Mutating a minibinder against ribonuclease H

The target is ribonuclease H: MTWHKGKNKKHWHKKRKPSPKPEYPPPKPGEVWYNVHTDGSSLGNPGPGGYGCVVRLGDTKLTLSKGYHLTTNNRMEIMAVIATLEEFGPNKRFNIFLDSQYTMDGATGWIFGWKKRNWMTGQGEPVKNKDLWEQLYDLLKENEVRWHKVPAHSGVPDNEEADQLAKAAAGSATDTDYGYLK

The starting binder, which is the first baseline: DRVLKEVRIRPGEDDEEFTVKARKDDDDEEIRIESERGGRKQILQLPVHVENADDWKDAEAAISRDDAGNLLVSVQPDDDDAKDDQVIEIVLL

Structure prediction before any mutation:
Amino acid sequence: MTWHKGKNKKHWHKKRKPSPKPEYPPPKPGEVWYNVHTDGSSLGNPGPGGYGCVVRLGDTKLTLSKGYHLTTNNRMEIMAVIATLEEFGPNKRFNIFLDSQYTMDGATGWIFGWKKRNWMTGQGEPVKNKDLWEQLYDLLKENEVRWHKVPAHSGVPDNEEADQLAKAAAGSATDTDYGYLK
Amino acid sequence: DRVLKEVRIRPGEDDEEFTVKARKDDDDEEIRIESERGGRKQILQLPVHVENADDWKDAEAAISRDDAGNLLVSVQPDDDDAKDDQVIEIVLL
């Protein structure tokens, strides 16, 4: 067992602090809100991966999916949200439902501190997945987003469909995640 | 007969292709617009009533933006004798 006495900062470094659970007022009359379930998946981590999105606006349903030859599950989770905001924004309102605690905590809390510190950790390293978090930050500025955590495998049909889309895309990957390769 | 929803299909892709399929499943009809650009697959499902689903199997879609930036989707049956009143126009708010 190794000792260490000079580096006992109990809360400084390894874990991102979870963001407080968001609370939202009811939508105002006449507001139009997209309801979106996102998911990311990989066959191995790292490995082939994909994302899936199920987007609902009233009675209209859309799905998005895309696969990547080599990536991570966390990257696909973030990319699912990016893909949604890219396709339907700017100046729109989204309810985003996802089961990724990593993405939830990053998007609702950590991203603001990262931006302020020019995407560097307290240890002077670039934030993991910086390329995607930078993109998401810019997209969040252009849209109104509400975040909803869905328990994994909870039986929510659109969440299950987003998962199936992500897995199918991972199985037939078509693109390169250049940000992962760097 | 139109569904007025706000949906953006990515504009500006040079080689985007559209496949329009009308389906009839007992009491349900829908128009399904499939497109793919840069490996991203998009499927838009519109629960609209069409009288003759076979007229829409090879229909053409056109996608543009209005002055407010809303996505306009028009779907025209593949019929040389089709009239303008057979075009389905969808504004994706």
């Amino acid at each position: 067992m190794t000792w260490h006495k000079g580096k006992n900062k109990k809360h400084w470094h390894k874990k991102r602090k979870p963001s407080p659970k968001p609370e939202y007022p009811p939508p105002k009359p006449g507001e139009v809100w997209y309801n979106v379930h996102t998911d990311g998946s990989s066959l191995g981590n790292p490995g082939p991966g994909g994302y899936g999105c199920v987007v609902r606006l009233g009675d209209t349903k859309l799905t998005l999916s895309k696969g990547y030859h080599l990536t991570t599950n966390n990257r696909m989770e973030i990319m699912a949200v990016i893909a949604t905001l890219e396709e339907f924004g700017p100046n729109k309102r989204f309810n985003i439902f996802l089961d990724s605690q990593y993405t939830m905590d990053g998007a609702t809390g950590w991203i603001f501190g990262w931006k302020k510190r020019n995407w560097m950790t307290g240890q002077g390293e670039p934030v993991k997945n910086k390329d995607l978090w930078e993109q998401l930050y810019d997209l969040l500025k252009e849209n109104e987003v509400r975040w909803h955590k869905v328990p994994a495998h909870s039986g929510v049909p659109d969440n299950e469909e987003a998962d199936q889309l992500a897995k199918a895309a991972a199985g037939s990957a078509t693109d390169t995640d250049y940000g992962y390769l760097k | 007969d139109r569904v007025l929803k706000e949906v953006r299909i990515r504009p500006g892709e040079d080689d985007e292709e559209f496949t329009v399929k009308a389906r009839k499943d007992d009491d349900d009809e829908e128009i399904r617009i499939e497109s793919e650009r840069g490996g991203r697959k998009q499927i838009l499902q519109l629960p609209v009533h069409v009288e003759n689903a076979d007229d829409w199997k090879d229909a053409e879609a056109a996608i543009s933006r209005d002055d407010a930036g809303n996505l306009l989707v028009s779907v025209q049956p593949d019929d040389d004798d089709a009239k303008d009143d057979q075009v389905i126009e969808i504004v994706l708010l």

All structures and binding outcomes here are computed predictions, not laboratory measurements.

What's the verdict on Q42R? Favourable: predicted binding improves greatly. On the binder's fourth strand, Q42 rests against target L64. Arginine keeps that contact and adds a salt bridge to target E87, which binder L71 now touches too. A long, positive side chain seems to suit a spot where a hydrophobic residue lies beside an acid. This variant becomes the baseline.

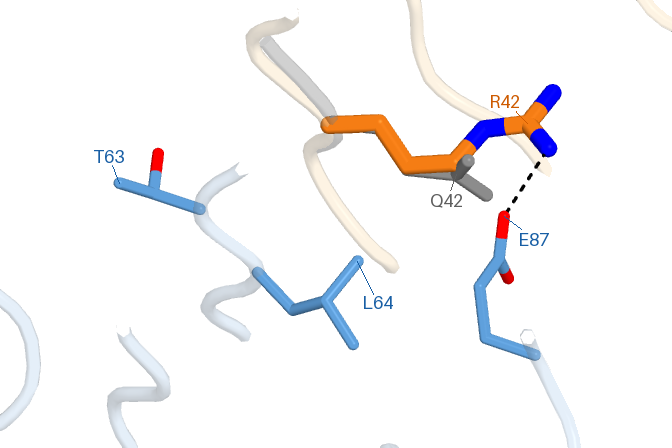
Q42R with target T63, L64 and E87; in close-ups the old side chain is gray, the new one orange and target residues blue. Here and below, any dashes link polar atoms that lie close in one sampled model; the discussion ignores those that don't recur across predictions.

Is G39S affinity-enhancing, affinity-reducing or affinity-neutral? Strongly affinity-reducing, by prediction. This binder loop residue only grazes target S65, K66 and T174, and serine also brushes D175. Binder L71 leaves target E87, while binder P47 and L92 meet target T60. These shifts do not explain so large a drop.

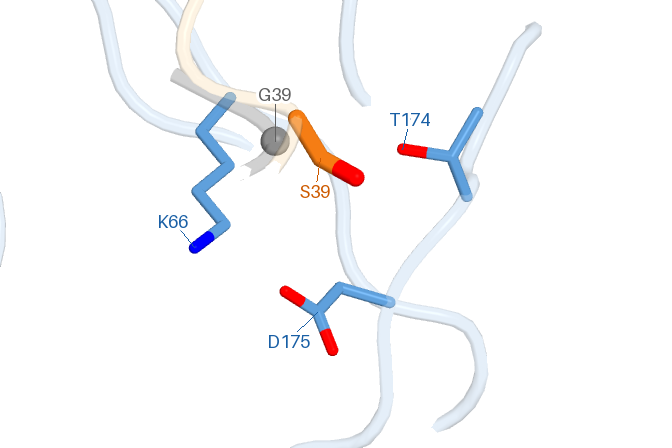
G39S with target K66, T174 and D175.

Does I9L/G39S/R40M gain or lose affinity against the baseline? It is predicted to lose affinity. Binder L9, in a loop, gains a contact with target L62, while S39 stays at the margin. On the fourth strand, R40 hydrogen-bonds to target Y51, touches A83 and forms salt bridges with E86 and E87. Methionine trades all this for packing against target Y51, L64 and K66. The lost polar bonds may matter, but the three effects cannot be separated here.

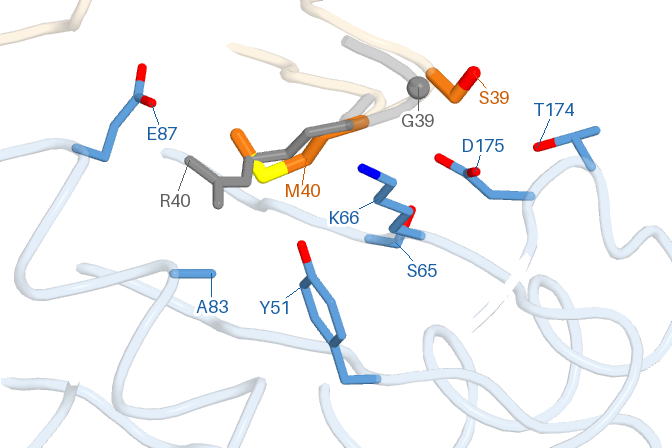
R40M and G39S with target Y51, S65, K66, A83, E87, T174 and D175.

Does G39S/R42Q/I43S retain, exceed or fall short of the baseline's binding? It falls far short in the prediction. Binder S39 now hydrogen-bonds to target G67 and D175, and S43 keeps the backbone pairing with target T63. However, Q42 offers target E87 a hydrogen bond in place of a salt bridge. Binder G38 also loses its bond to target K66, and R40 leaves target Y51 and A83 and settles against K66. The new loop bonds apparently cannot compensate.

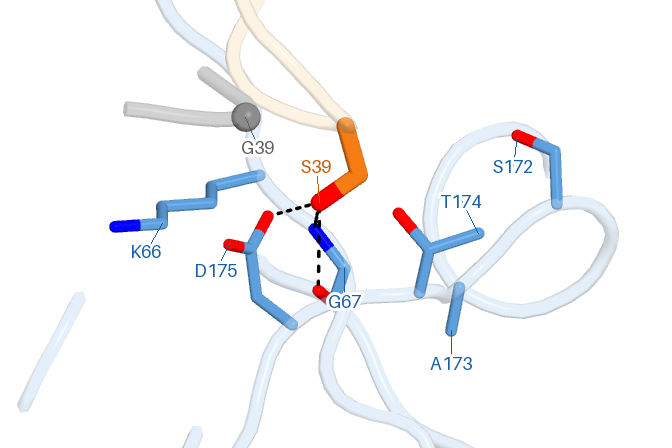
G39S, with the old binder laid onto the new pose, near target K66, G67, T174 and D175.

Is R40M alone an upgrade? No, a predicted downgrade. Methionine lies against target K66 but gives up arginine's contacts with Y51, A83, E86 and E87. Binder R65, L71 and L92 lose contacts too. In this setting, a nonpolar side chain probably leaves useful polar partners unserved.

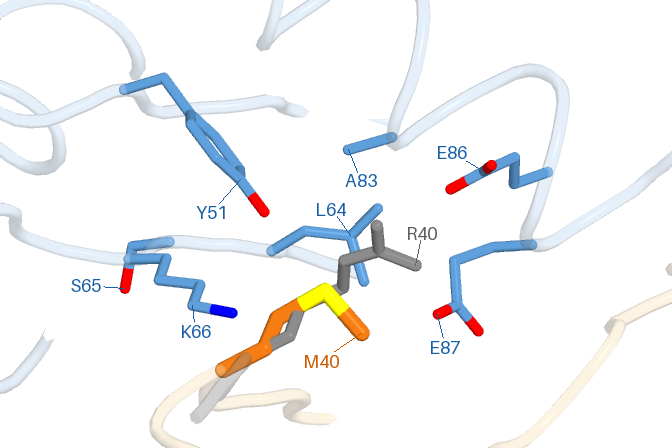
R40M with target Y51, L64, S65, K66, A83, E86 and E87.

How does E29L/G39S/R40M affect the thermodynamic favourability of binding? It is predicted to go up. Position 29, on the binder's third strand, has no stable target contact before or after. S39 remains peripheral, and M40 again swaps polar bonds for packing against target Y51, L64 and K66. Elsewhere, binder R65 loses its hydrogen bonds to the target backbone, while binder R8 bonds to target G89, despite nearing the positive K92, and binder R10 bonds to target E87. The contrast with I9L/G39S/R40M suggests an indirect benefit from L29, a cost from L9, or both. All three mutations enter the baseline.

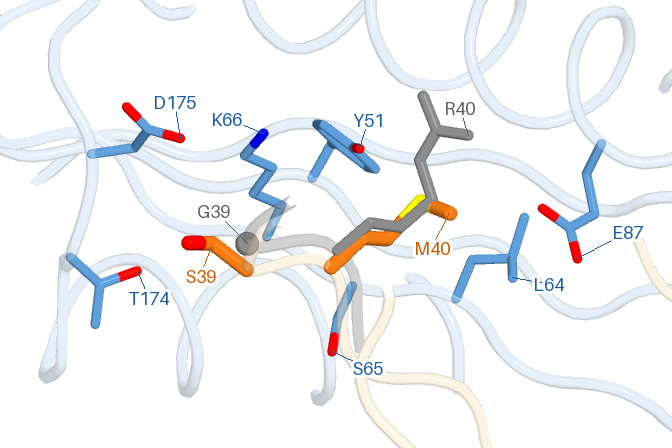
R40M and G39S with target Y51, L64, S65, K66, E87, T174 and D175.

What's the verdict on M40Q/Q45E/P47V? Unfavourable, with weaker predicted binding. All three sit on the binder's fourth strand. Q40 hydrogen-bonds to target Y51 while still touching L64 and K66, and E45 adds a salt bridge to target K61. Valine, though, only skims target D59, where proline sits snugly. That loosening may outweigh the polar gains, although no mutation is isolated.

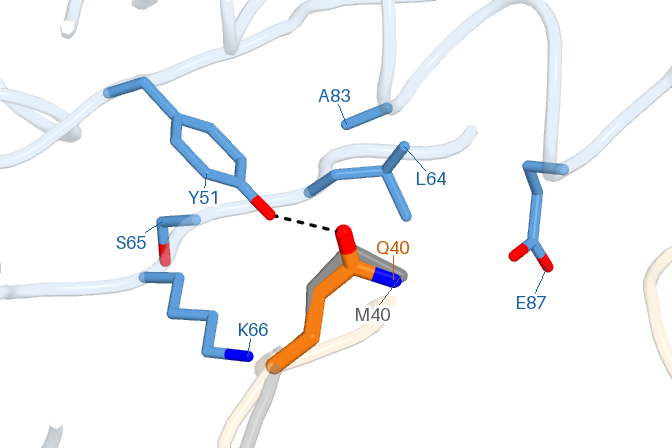
M40Q with target Y51, L64, S65, K66, A83 and E87.

Does R42E/L46I/P47L enhance affinity, reduce it or leave it alone? It sharply reduces predicted affinity, and the binder cannot be placed reliably. In the baseline, R42 pairs with target E87, L46 touches target T60 and P47 touches target D59. Glutamate at 42 would plausibly repel E87, but there are no trustworthy new contacts to confirm this.

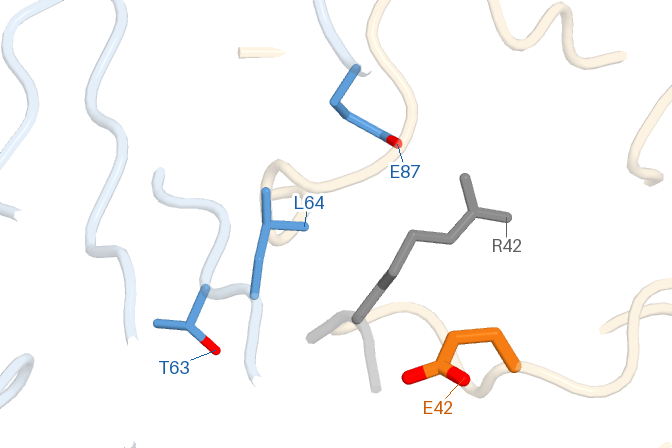
R42E, with the variant laid onto the earlier design's pose, near target T63, L64 and E87.

Does K5Y/G38A/L46M gain or lose affinity? It loses affinity, as modelled. K5, on the binder's first strand, lightly touches target D59, whereas tyrosine finds no lasting partner. A38 keeps the loop's backbone bond to target K66, and M46 stays against target T60, joined by binder L44. Binder R8 loses its bond to target G89. Removing a positive charge near D59 is one possible cause.

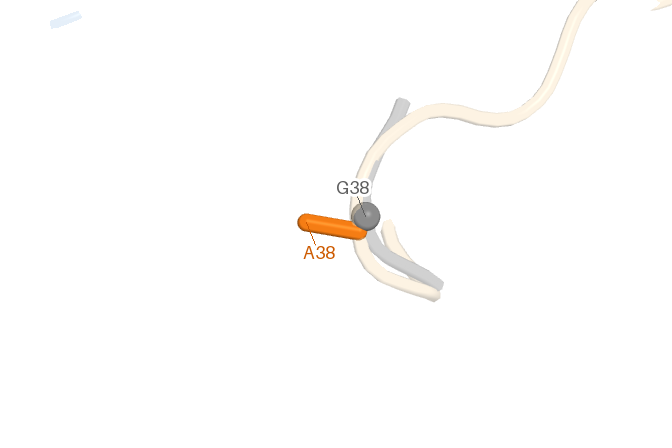
G38A, with no target residue close enough to be drawn.

Does Q45E/P47Q match the baseline's binding, exceed it or fall short? It is predicted to fall far short, with no dependable bound arrangement. In the baseline, Q45 pairs its backbone with target K61 and P47 leans on target D59. Losing proline's rigid ring could unsettle this end of the strand, but the pair alone cannot show that.

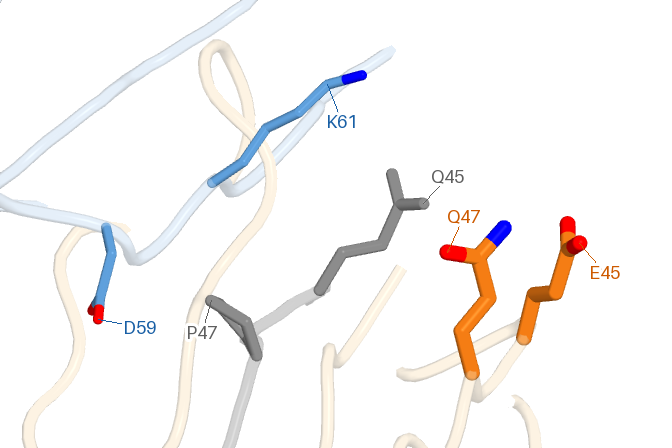
Q45E and P47Q, with the variant laid onto the earlier design's pose, near target D59 and K61.

Is Q45E by itself an upgrade? No, more of a sidegrade, with predicted binding about the same. Either residue pairs with target K61 through the backbone, which may be why the side chain matters little. This points to P47Q, alone or together with E45, as the trouble in the previous trial. The baseline keeps Q45.

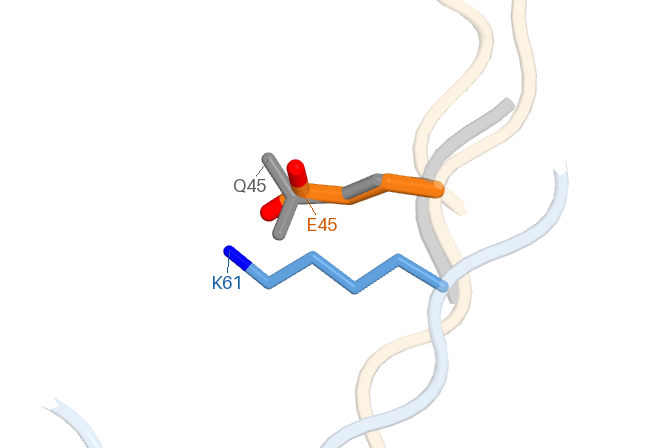
Q45E with target K61.

How does K5E affect the favourability of binding? It goes down steeply in the prediction. Binder position 5 loses its light contact with target D59, and binder R8 again loses its bond to target G89. The contact changes are small for such a drop. Repulsion between glutamate and D59 is a reasonable inference, and a preference for positive charge here would also fit the variant containing K5Y.

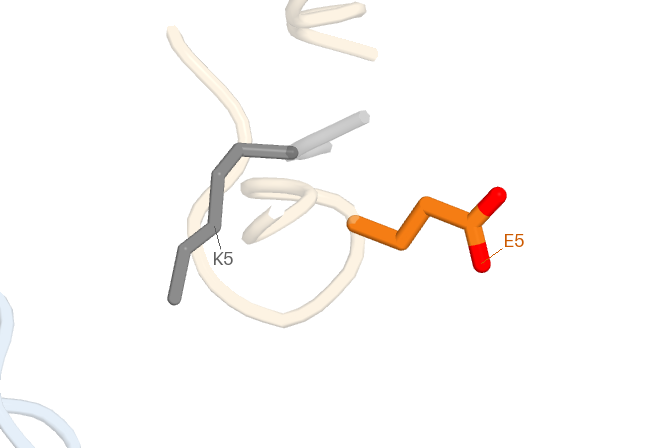
K5E, with the old binder laid onto the new pose and no target residue close enough to be drawn.

What's the verdict on R8L/L44A? Unfavourable: computed binding weakens. In the binder's loop, L8 exchanges arginine's bond to target G89, and its closeness to K92, for contacts with the aromatic Y34 and F88. On the fourth strand, A44 still reaches target L62, but with a much smaller hydrophobic side chain. Binder R10 also stops resting against target E87. Either mutation could be responsible.

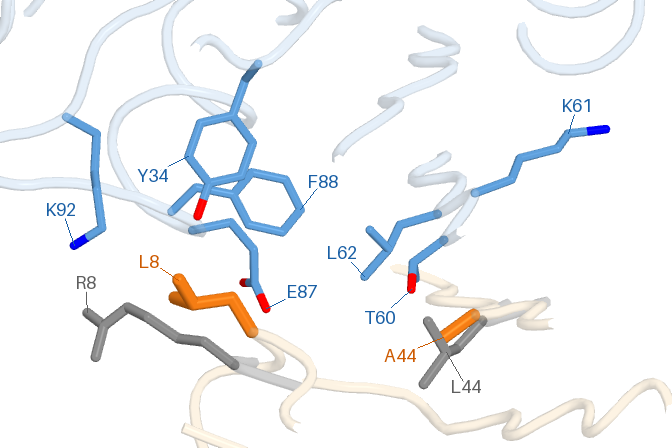
R8L and L44A with target Y34, T60, K61, L62, E87, F88 and K92.

Is S39L/R42K/I43T affinity-enhancing, affinity-reducing or affinity-neutral? Heavily affinity-reducing, by prediction, and the binder's placement becomes uncertain. Lysine keeps the charge at 42 but may not reproduce arginine's fit against target L64 and E87. Leucine adds bulk to a loop that only skirts the target, and threonine alters a residue paired with target T63. Without reliable new contacts, the cause stays open.

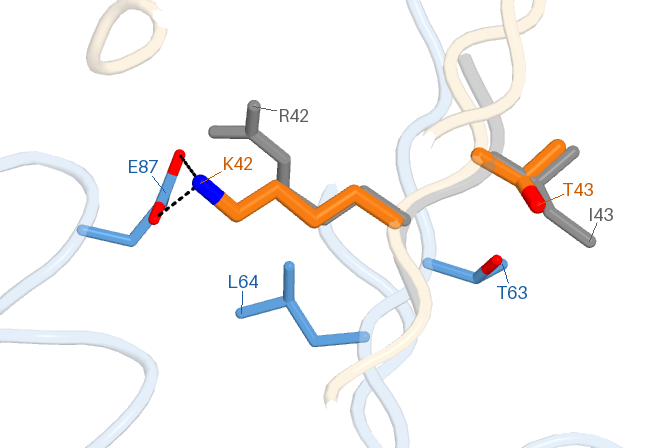
R42K and I43T with target T63, L64 and E87.

Does R10P/M40Q gain or lose affinity? It gains a great deal of predicted affinity. Binder P10 gives up arginine's hydrogen bonds to target E86 and E87 and sits against F88, a natural partner for its nonpolar ring. In the same loop, I9 also meets target F88, while R8 leaves target G89 and K92 to touch V32 and form a backbone hydrogen bond with Y34. Binder Q40 keeps methionine's contacts with target L64 and K66, and its amide bonds to Y51 and E87. Neither mutation is tested alone, and M40Q also appears in a losing variant, so the credit goes to the pair. Both are kept.

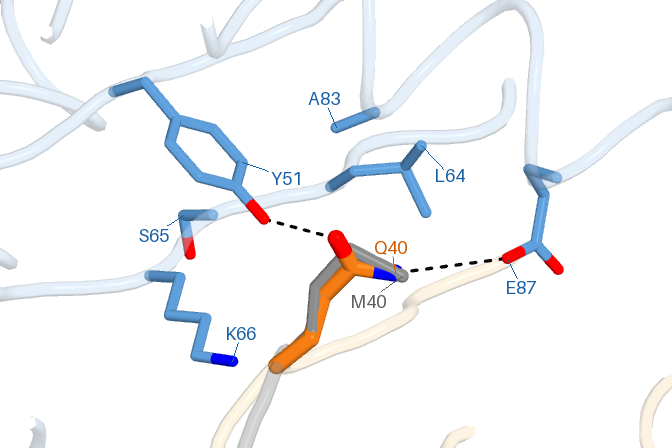
M40Q with target Y51, L64, S65, K66, A83 and E87.

The best design overall carries R10P/E29L/G39S/R40Q/Q42R and is predicted to bind far better than the start: DRVLKEVRIPPGEDDEEFTVKARKDDDDLEIRIESERGSQKRILQLPVHVENADDWKDAEAAISRDDAGNLLVSVQPDDDDAKDDQVIEIVLL

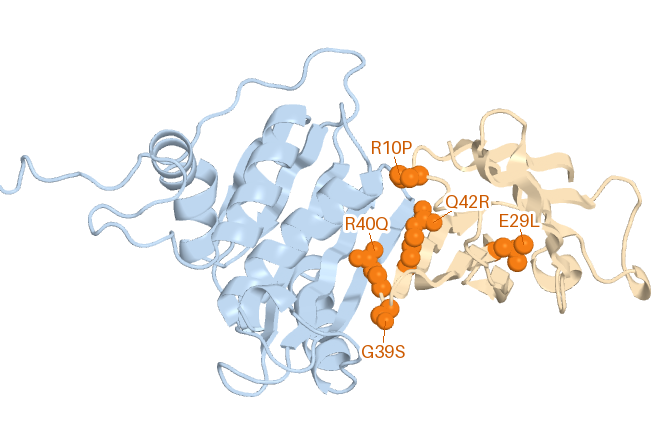
The whole final complex, with the target pale blue, the binder pale orange and side chains that differ from the start as orange spheres.

What does this target want from a binder? The predictions favour a strand laid alongside the target's own, with the backbones of binder K41, I43 and Q45 paired to target S65, T63 and K61, and binder G38 bonded to target K66. Arginine at binder position 42 has the clearest support, spanning target L62, L64 and E87. Position 40 appears to suit a long polar side chain that can bond to target Y51 and E87. Nonpolar L44, L46 and P47 cover target L62, T60 and D59. Beside the strand, the best design sets I9 and P10 against target F88 and forms salt bridges from K5 to target D59 and from R37 to target E87.

The predictions argue against an acid at binder position 5 and, from combined mutations, against replacing R42 or P47 or shrinking L44. G39S and R40M are each unfavourable alone yet appear together in an improved design, so they are best avoided as single changes and judged alongside the mutations that accompany them.